# Fitting an antibody Fv to Asgard ribosomal protein eS24

The site on Asgard small ribosomal subunit protein eS24 poses a mixed chemical problem. Lysines lie among aliphatic side chains on neighbouring strands and a helix, so a binder has to cover nonpolar surface while leaving positive charges paired or solvated and backbone polar groups satisfied.

Target sequence: MKIKVVEKKTNVLLDRLEVSFIVESEKETPKRLEVRSKLAALINYDENLVIIKGIHQETGNRKSKGMAHAYKTVDNLKHVEPEYLIKRNTPKAPKEKE

Starting Fv: VH: QVQLQESGPGLVKPSETLSLTCTVSGFSIIGDKWHWVRQAPGKGLEWLGVINYEEVAEYNTPFTSRLTISVDTSKNQFSLKLSSVTAADTAVYYCARLDVDKGPHWGQGTLVTVSS VL: EIVLTQSPDFQSVTPKEKVTITCRASQSVDNKLHWYQQKPDQSPKLLIKHASTLESGIPSRFSGSGSGTDFTLTINSLEAEDAATYYCQQDYGGSYTFGQGTKLEIK

Every structure and binding verdict here comes from computation, and none from measurement. Numbering is sequential along each chain.

In the starting model, heavy-chain Glu55 and Ala57 in CDR-H2 pair with the backbone of target Ile3 and Val5, while heavy-chain Lys33 and Val56 meet target Leu42 on the helix. The light chain reaches target Lys8, Thr10, Ile43 and Lys72. This Fv is the first incumbent, the best design so far.

## 1. Heavy-chain V56W, light-chain G93Y

Heavy-chain V56W with light-chain G93Y is predicted to make a far looser binder than the incumbent. Val56 nestles among target Ile3, Lys38 and Leu42, and the Gly93 backbone hydrogen-bonds to target Lys8. The mutant has no reliable pose. Aromatic bulk may crowd either spot, but the effects cannot be separated, and both mutations are dropped.

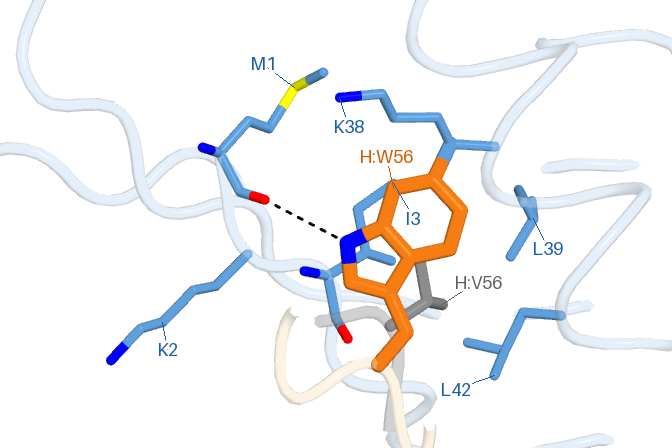
Heavy-chain V56W, with the old side chain gray, the new one orange, and target residues including Ile3, Lys38 and Leu42 blue. In every panel, a dashed line is a polar contact in that particular model; only those that persist from model to model count as bonds in the text.

## 2. Heavy-chain A57E, light-chain A51V

If heavy-chain A57E and light-chain A51V are introduced, the computed verdict is essentially no change. Glu57 keeps the backbone pairing and adds contact with target Lys4, while heavy-chain Glu58 stops packing against target Lys8, so gain and loss may cancel. Light-chain position 51 makes no lasting contact in either form. The incumbent stays.

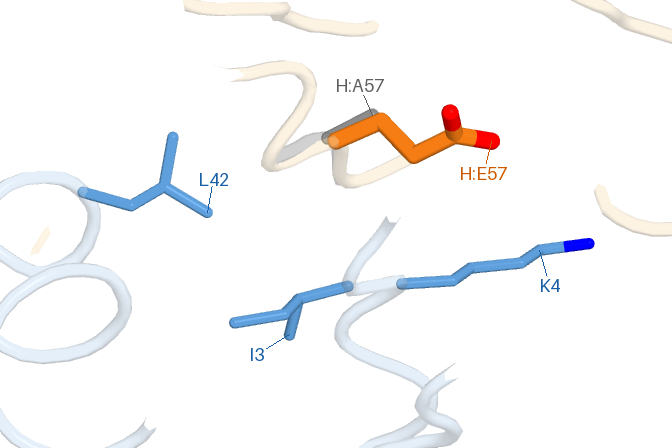
Heavy-chain A57E with target Ile3, Lys4 and Leu42.

## 3. Heavy-chain E54D

With heavy-chain E54D, the Fv is expected to bind much less strongly. Glu54 rests against target Lys38, and the mutant cannot be placed with confidence. Aspartate keeps the charge but is one methylene shorter, so reach may matter in this particular background, though the contacts do not establish a cause. Glu54 stays.

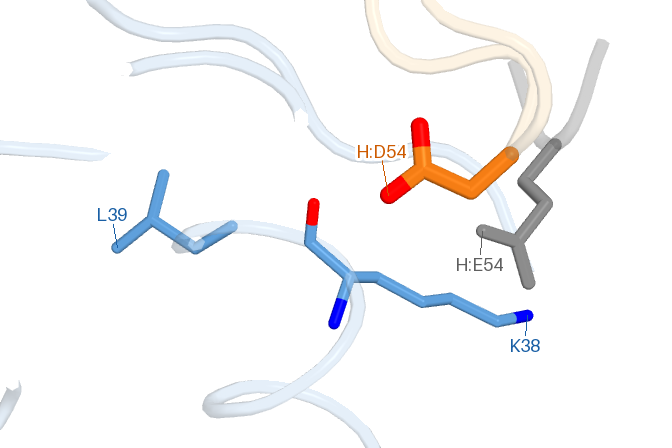
Heavy-chain E54D laid onto the incumbent's pose, with target Lys38 and Leu39.

## 4. Heavy-chain D101K, light-chain A51V

Heavy-chain D101K with light-chain A51V leaves predicted binding neither tighter nor looser. Neither position, in CDR-H3 and CDR-L2 respectively, steadily touches the target before or after, which probably explains why even a charge reversal passes unnoticed. Neither mutation is kept.

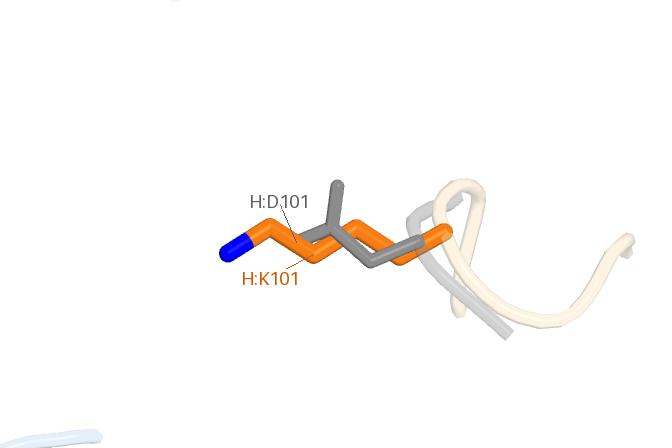
Heavy-chain D101K, with no target residue close enough to draw.

## 5. Heavy-chain A57K, light-chain G94D

For heavy-chain A57K with light-chain G94D, the computed verdict is severe impairment. Ala57 pairs with the target strand, and the Gly94 backbone bonds to target Lys8 and Ile43. No dependable complex emerges after mutation. The new lysine could repel target Lys4, or position 94 could lack room for a side chain. The pair is discarded.

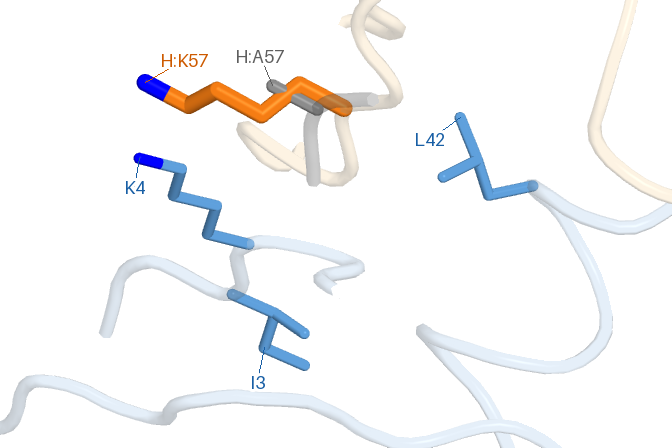
Heavy-chain A57K laid onto the incumbent's pose, with target Ile3, Lys4 and Leu42.

## 6. Heavy-chain V56R

Carrying heavy-chain V56R alone, the Fv is predicted to bind far less strongly. Valine fits between target Ile3, Lys38 and Leu42, whereas the arginine design finds no convincing pose. A long cation plausibly suits neither this compact, largely nonpolar space nor the adjacent lysine, and a size limit would also fit design 1. Val56 stays.

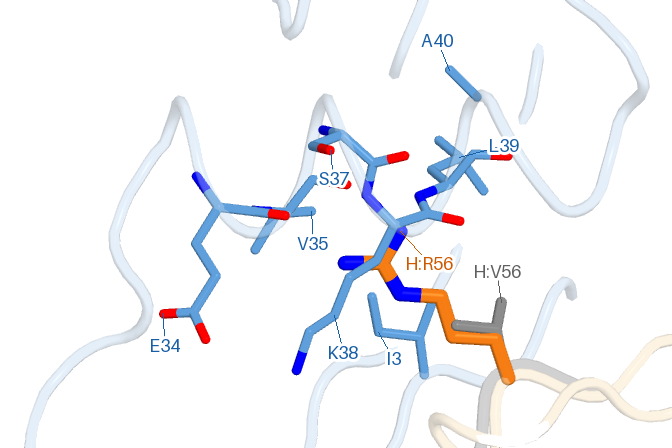
Heavy-chain V56R laid onto the incumbent's pose, with target residues including Ile3, Val35 and Lys38.

## 7. Heavy-chain E54Y, light-chain Y92W

Heavy-chain E54Y with light-chain Y92W gives a binder modelled as about as tight as the incumbent. Tyr54 keeps contact with target Lys38 and also reaches Ala41. Trp92 still leans on target Lys72 but loses tyrosine's hydrogen bond to it. An acid thus seems dispensable at position 54, although opposing effects could be hidden. Neither mutation carries forward.

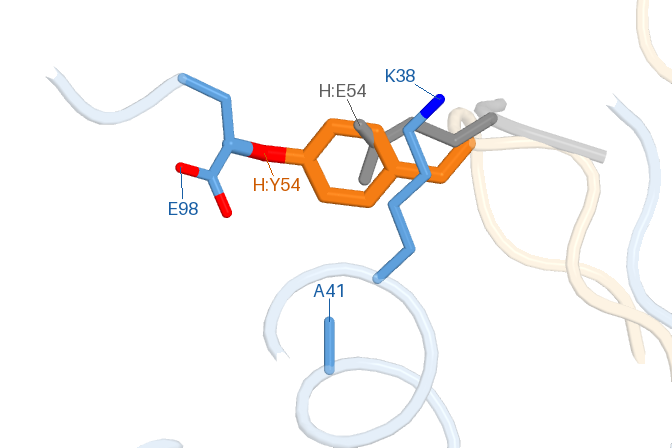
Heavy-chain E54Y with target Lys38, Ala41 and Glu98.

## 8. Heavy-chain K33M

If heavy-chain K33M is introduced, the prediction is a large impairment. Lys33 in CDR-H1 lies against target Leu42 and hydrogen-bonds to its backbone and to target Asn44. Methionine offers a similar nonpolar stalk without the donor tip, and the pose becomes uncertain. Those hydrogen bonds probably anchor the end of the helix, and Lys33 remains.

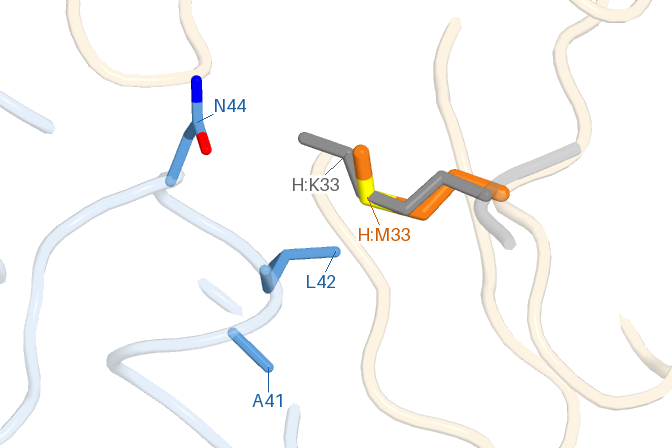
Heavy-chain K33M with target Ala41, Leu42 and Asn44.

## 9. Heavy-chain A57E, light-chain G93A

With heavy-chain A57E and light-chain G93A, the Fv is expected to bind more strongly. Glu57 again adds contact with target Lys4. Ala93 keeps the backbone bond to target Lys8 and brings a methyl group against target Leu17. Meanwhile, heavy-chain Glu58 loses its packing against Lys8, and light-chain Gln27 its bond to target Thr10.

Comparison with design 2 suggests that Ala93 matters, but it is not tested alone. This design becomes the incumbent, with both mutations.

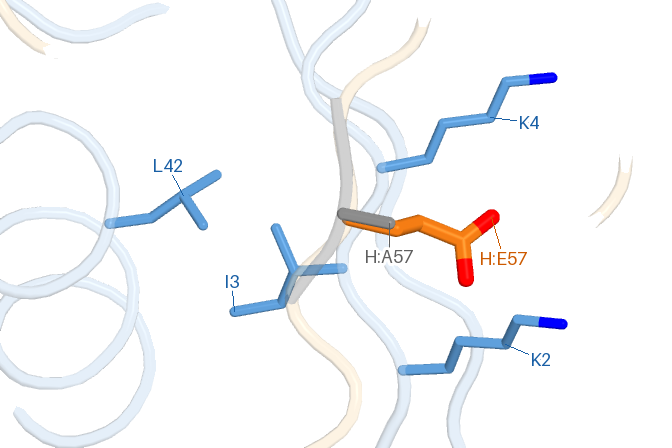
Heavy-chain A57E with target Lys2, Ile3, Lys4 and Leu42.

## 10. Light-chain Y92L and Y96I

Light-chain Y92L and Y96I together make a tighter binder in the prediction. In the incumbent, Tyr92 only grazes target Lys72 and Tyr96 only grazes target Asn44, and neither replacement holds a steady contact. Elsewhere, heavy-chain Val50 now meets target Leu42, and light-chain Ser95 takes over from Gly94 in bonding to target Lys8. Removing the rings may let the loops settle differently. Both mutations join the incumbent.

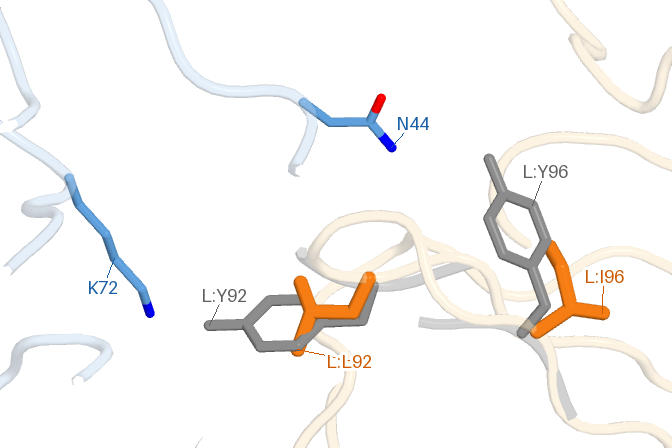
Light-chain Y92L and Y96I with target Asn44 and Lys72.

## 11. Light-chain Q27S and D30L

For light-chain Q27S with D30L, the modelled verdict is a steep loss of binding. In CDR-L1, Gln27 hardly reaches target Thr10, but Asp30 forms a salt bridge with target Lys72. The mutant yields no trustworthy pose. Replacing a counter-charge with hydrocarbon is the likelier cause, though it is not isolated. The incumbent stands.

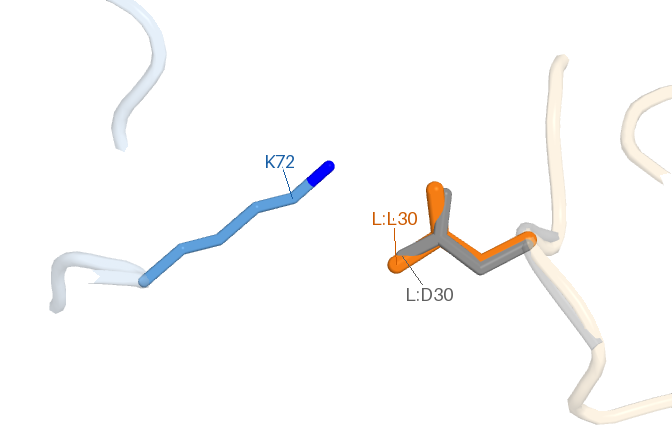
Light-chain D30L laid onto the incumbent's pose, with target Lys72.

## 12. Heavy-chain E54D

Given heavy-chain E54D, the current incumbent is predicted to bind about as strongly as before. Aspartate maintains the contact with target Lys38, and light-chain Gln27 regains its bond to target Thr10. The same mutation is very costly in design 3, so the intervening changes may have made the interface more tolerant. Glu54 is retained.

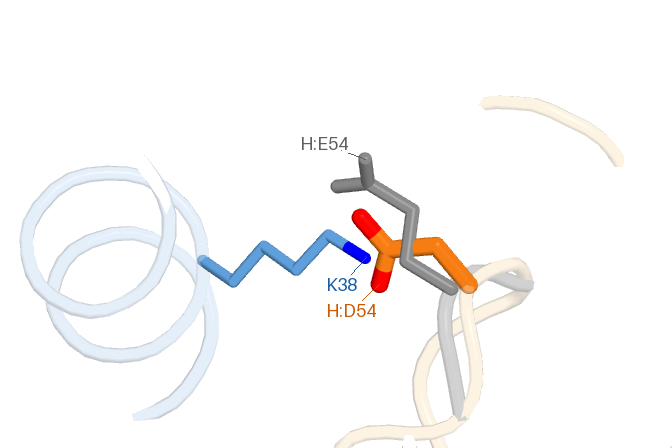
Heavy-chain E54D with target Lys38.

## 13. Heavy-chain E58D, light-chain D30Q

Heavy-chain E58D with light-chain D30Q makes computed binding neither tighter nor looser. Asp58 preserves the packing against target Val5 and the salt bridge to Lys8, while Gln30 merely brushes target Lys72. Light-chain Gln27 regains its bond to target Thr10, and heavy-chain Glu57 slips off target Lys4. The Lys72 salt bridge therefore looks expendable here, and its loss alone may not explain design 11. Neither mutation is adopted.

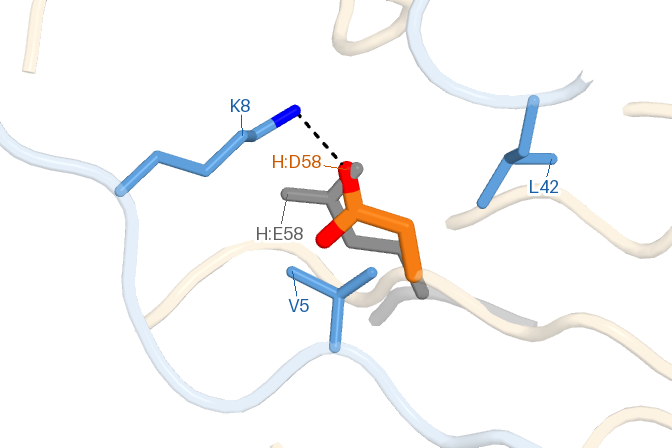
Heavy-chain E58D with target Val5, Lys8 and Leu42.

## 14. Light-chain G94M and S95D

If light-chain G94M and S95D are introduced, the expected result is major impairment. Gly94 lightly touches target Lys8, Leu42, Ile43 and Asn44, and Ser95 hydrogen-bonds to Lys8. The mutant has no well-defined placement. Crowding at position 94 would fit this design and design 5, but each includes another mutation. The pair is set aside.

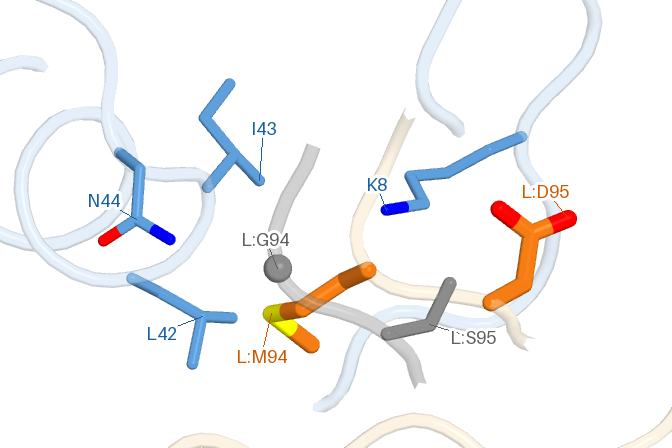
Light-chain G94M and S95D with target Lys8, Leu42, Ile43 and Asn44.

## 15. Heavy-chain E57A

With the heavy-chain reversion E57A, the Fv is predicted to bind much less strongly. Glu57 pairs with target Ile3 and Val5 through its backbone and lays its side chain against Lys4, while the alanine version cannot be placed reliably. Packing and charge attraction may both contribute. Since alanine serves in the starting Fv, the need for glutamate appears to depend on background. Glu57 stays.

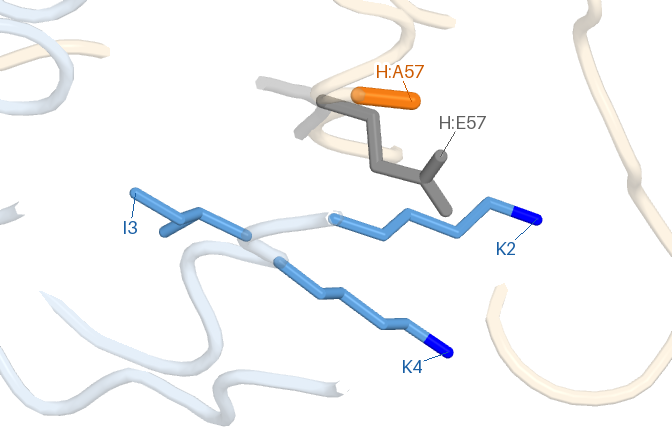
Heavy-chain E57A laid onto the incumbent's pose, with target Lys2, Ile3 and Lys4.

## 16. Heavy-chain N52T

Heavy-chain N52T is predicted to make a far tighter binder. Asn52 only skims target Lys38, whereas Thr52 sits against target Leu42. Threonine's branched, methyl-bearing side chain probably extends the nonpolar cover that heavy-chain Val50 and Val56 give this leucine. The design becomes the incumbent.

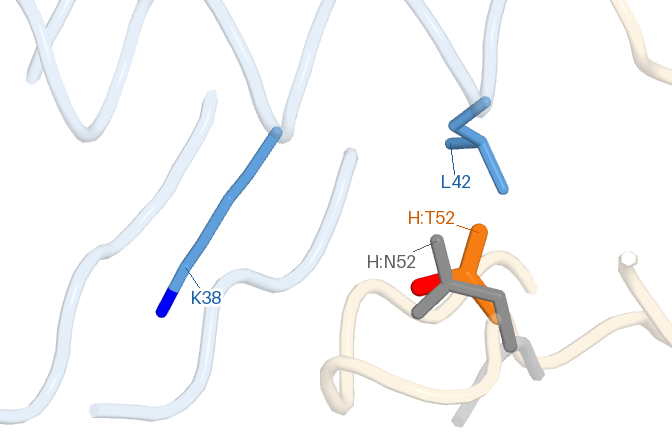
Heavy-chain N52T with target Lys38 and Leu42.

## 17. Heavy-chain E55Q and E58F

For heavy-chain E55Q with E58F, the computed verdict is no appreciable change. Gln55 keeps the contact with target Lys2 and the backbone bond to Ile3. Phe58 stays against target Val5 and trades the Lys8 salt bridge for packing against Lys8 and Leu42. Light-chain Leu92 and Ala93 gain contacts with Lys8, but heavy-chain Glu57 leaves target Lys4, and light-chain Asp91 loses a backbone bond to target Asn44. These exchanges seem to balance, and the incumbent stays.

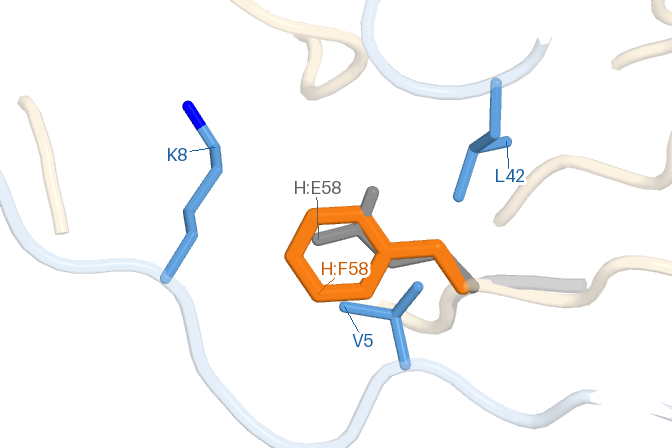
Heavy-chain E58F with target Val5, Lys8 and Leu42.

## What this target asks of a binder

The best overall is design 16, predicted to bind far better than the start. It carries heavy-chain N52T and A57E with light-chain Y92L, G93A and Y96I.

Final Fv: VH: QVQLQESGPGLVKPSETLSLTCTVSGFSIIGDKWHWVRQAPGKGLEWLGVITYEEVEEYNTPFTSRLTISVDTSKNQFSLKLSSVTAADTAVYYCARLDVDKGPHWGQGTLVTVSS VL: EIVLTQSPDFQSVTPKEKVTITCRASQSVDNKLHWYQQKPDQSPKLLIKHASTLESGIPSRFSGSGSGTDFTLTINSLEAEDAATYYCQQDLAGSITFGQGTKLEIK

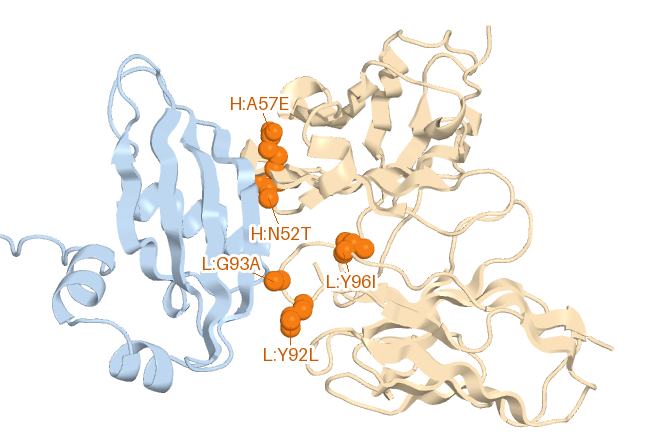
The final complex, with the target pale blue, the binder pale orange and side chains that differ from the start as orange spheres.

The predictions favor a CDR-H2 backbone paired with target Ile3 and Val5, and compact side chains around target Leu42: heavy-chain Val50, Thr52 and Val56. They also favor heavy-chain Lys33 donating hydrogen bonds at the helix end and, in the later background, heavy-chain Glu57 beside target Lys4. In the light chain, the preferred combination has small residues at 93 to 95, near target Lys8 and Leu17, flanked by aliphatic residues at 92 and 96.

Not every target lysine needs an acid, since heavy-chain positions 54, 55 and 58 and light-chain position 30 accept neutral residues in the pairs tried. The predictions argue against a long or bulky residue at heavy-chain 56 and against removing the donor at heavy-chain 33. More tentatively, because the mutations come in pairs, they disfavor lysine at heavy-chain 57, a hydrophobic residue at light-chain 30, and replacing light-chain Gly94.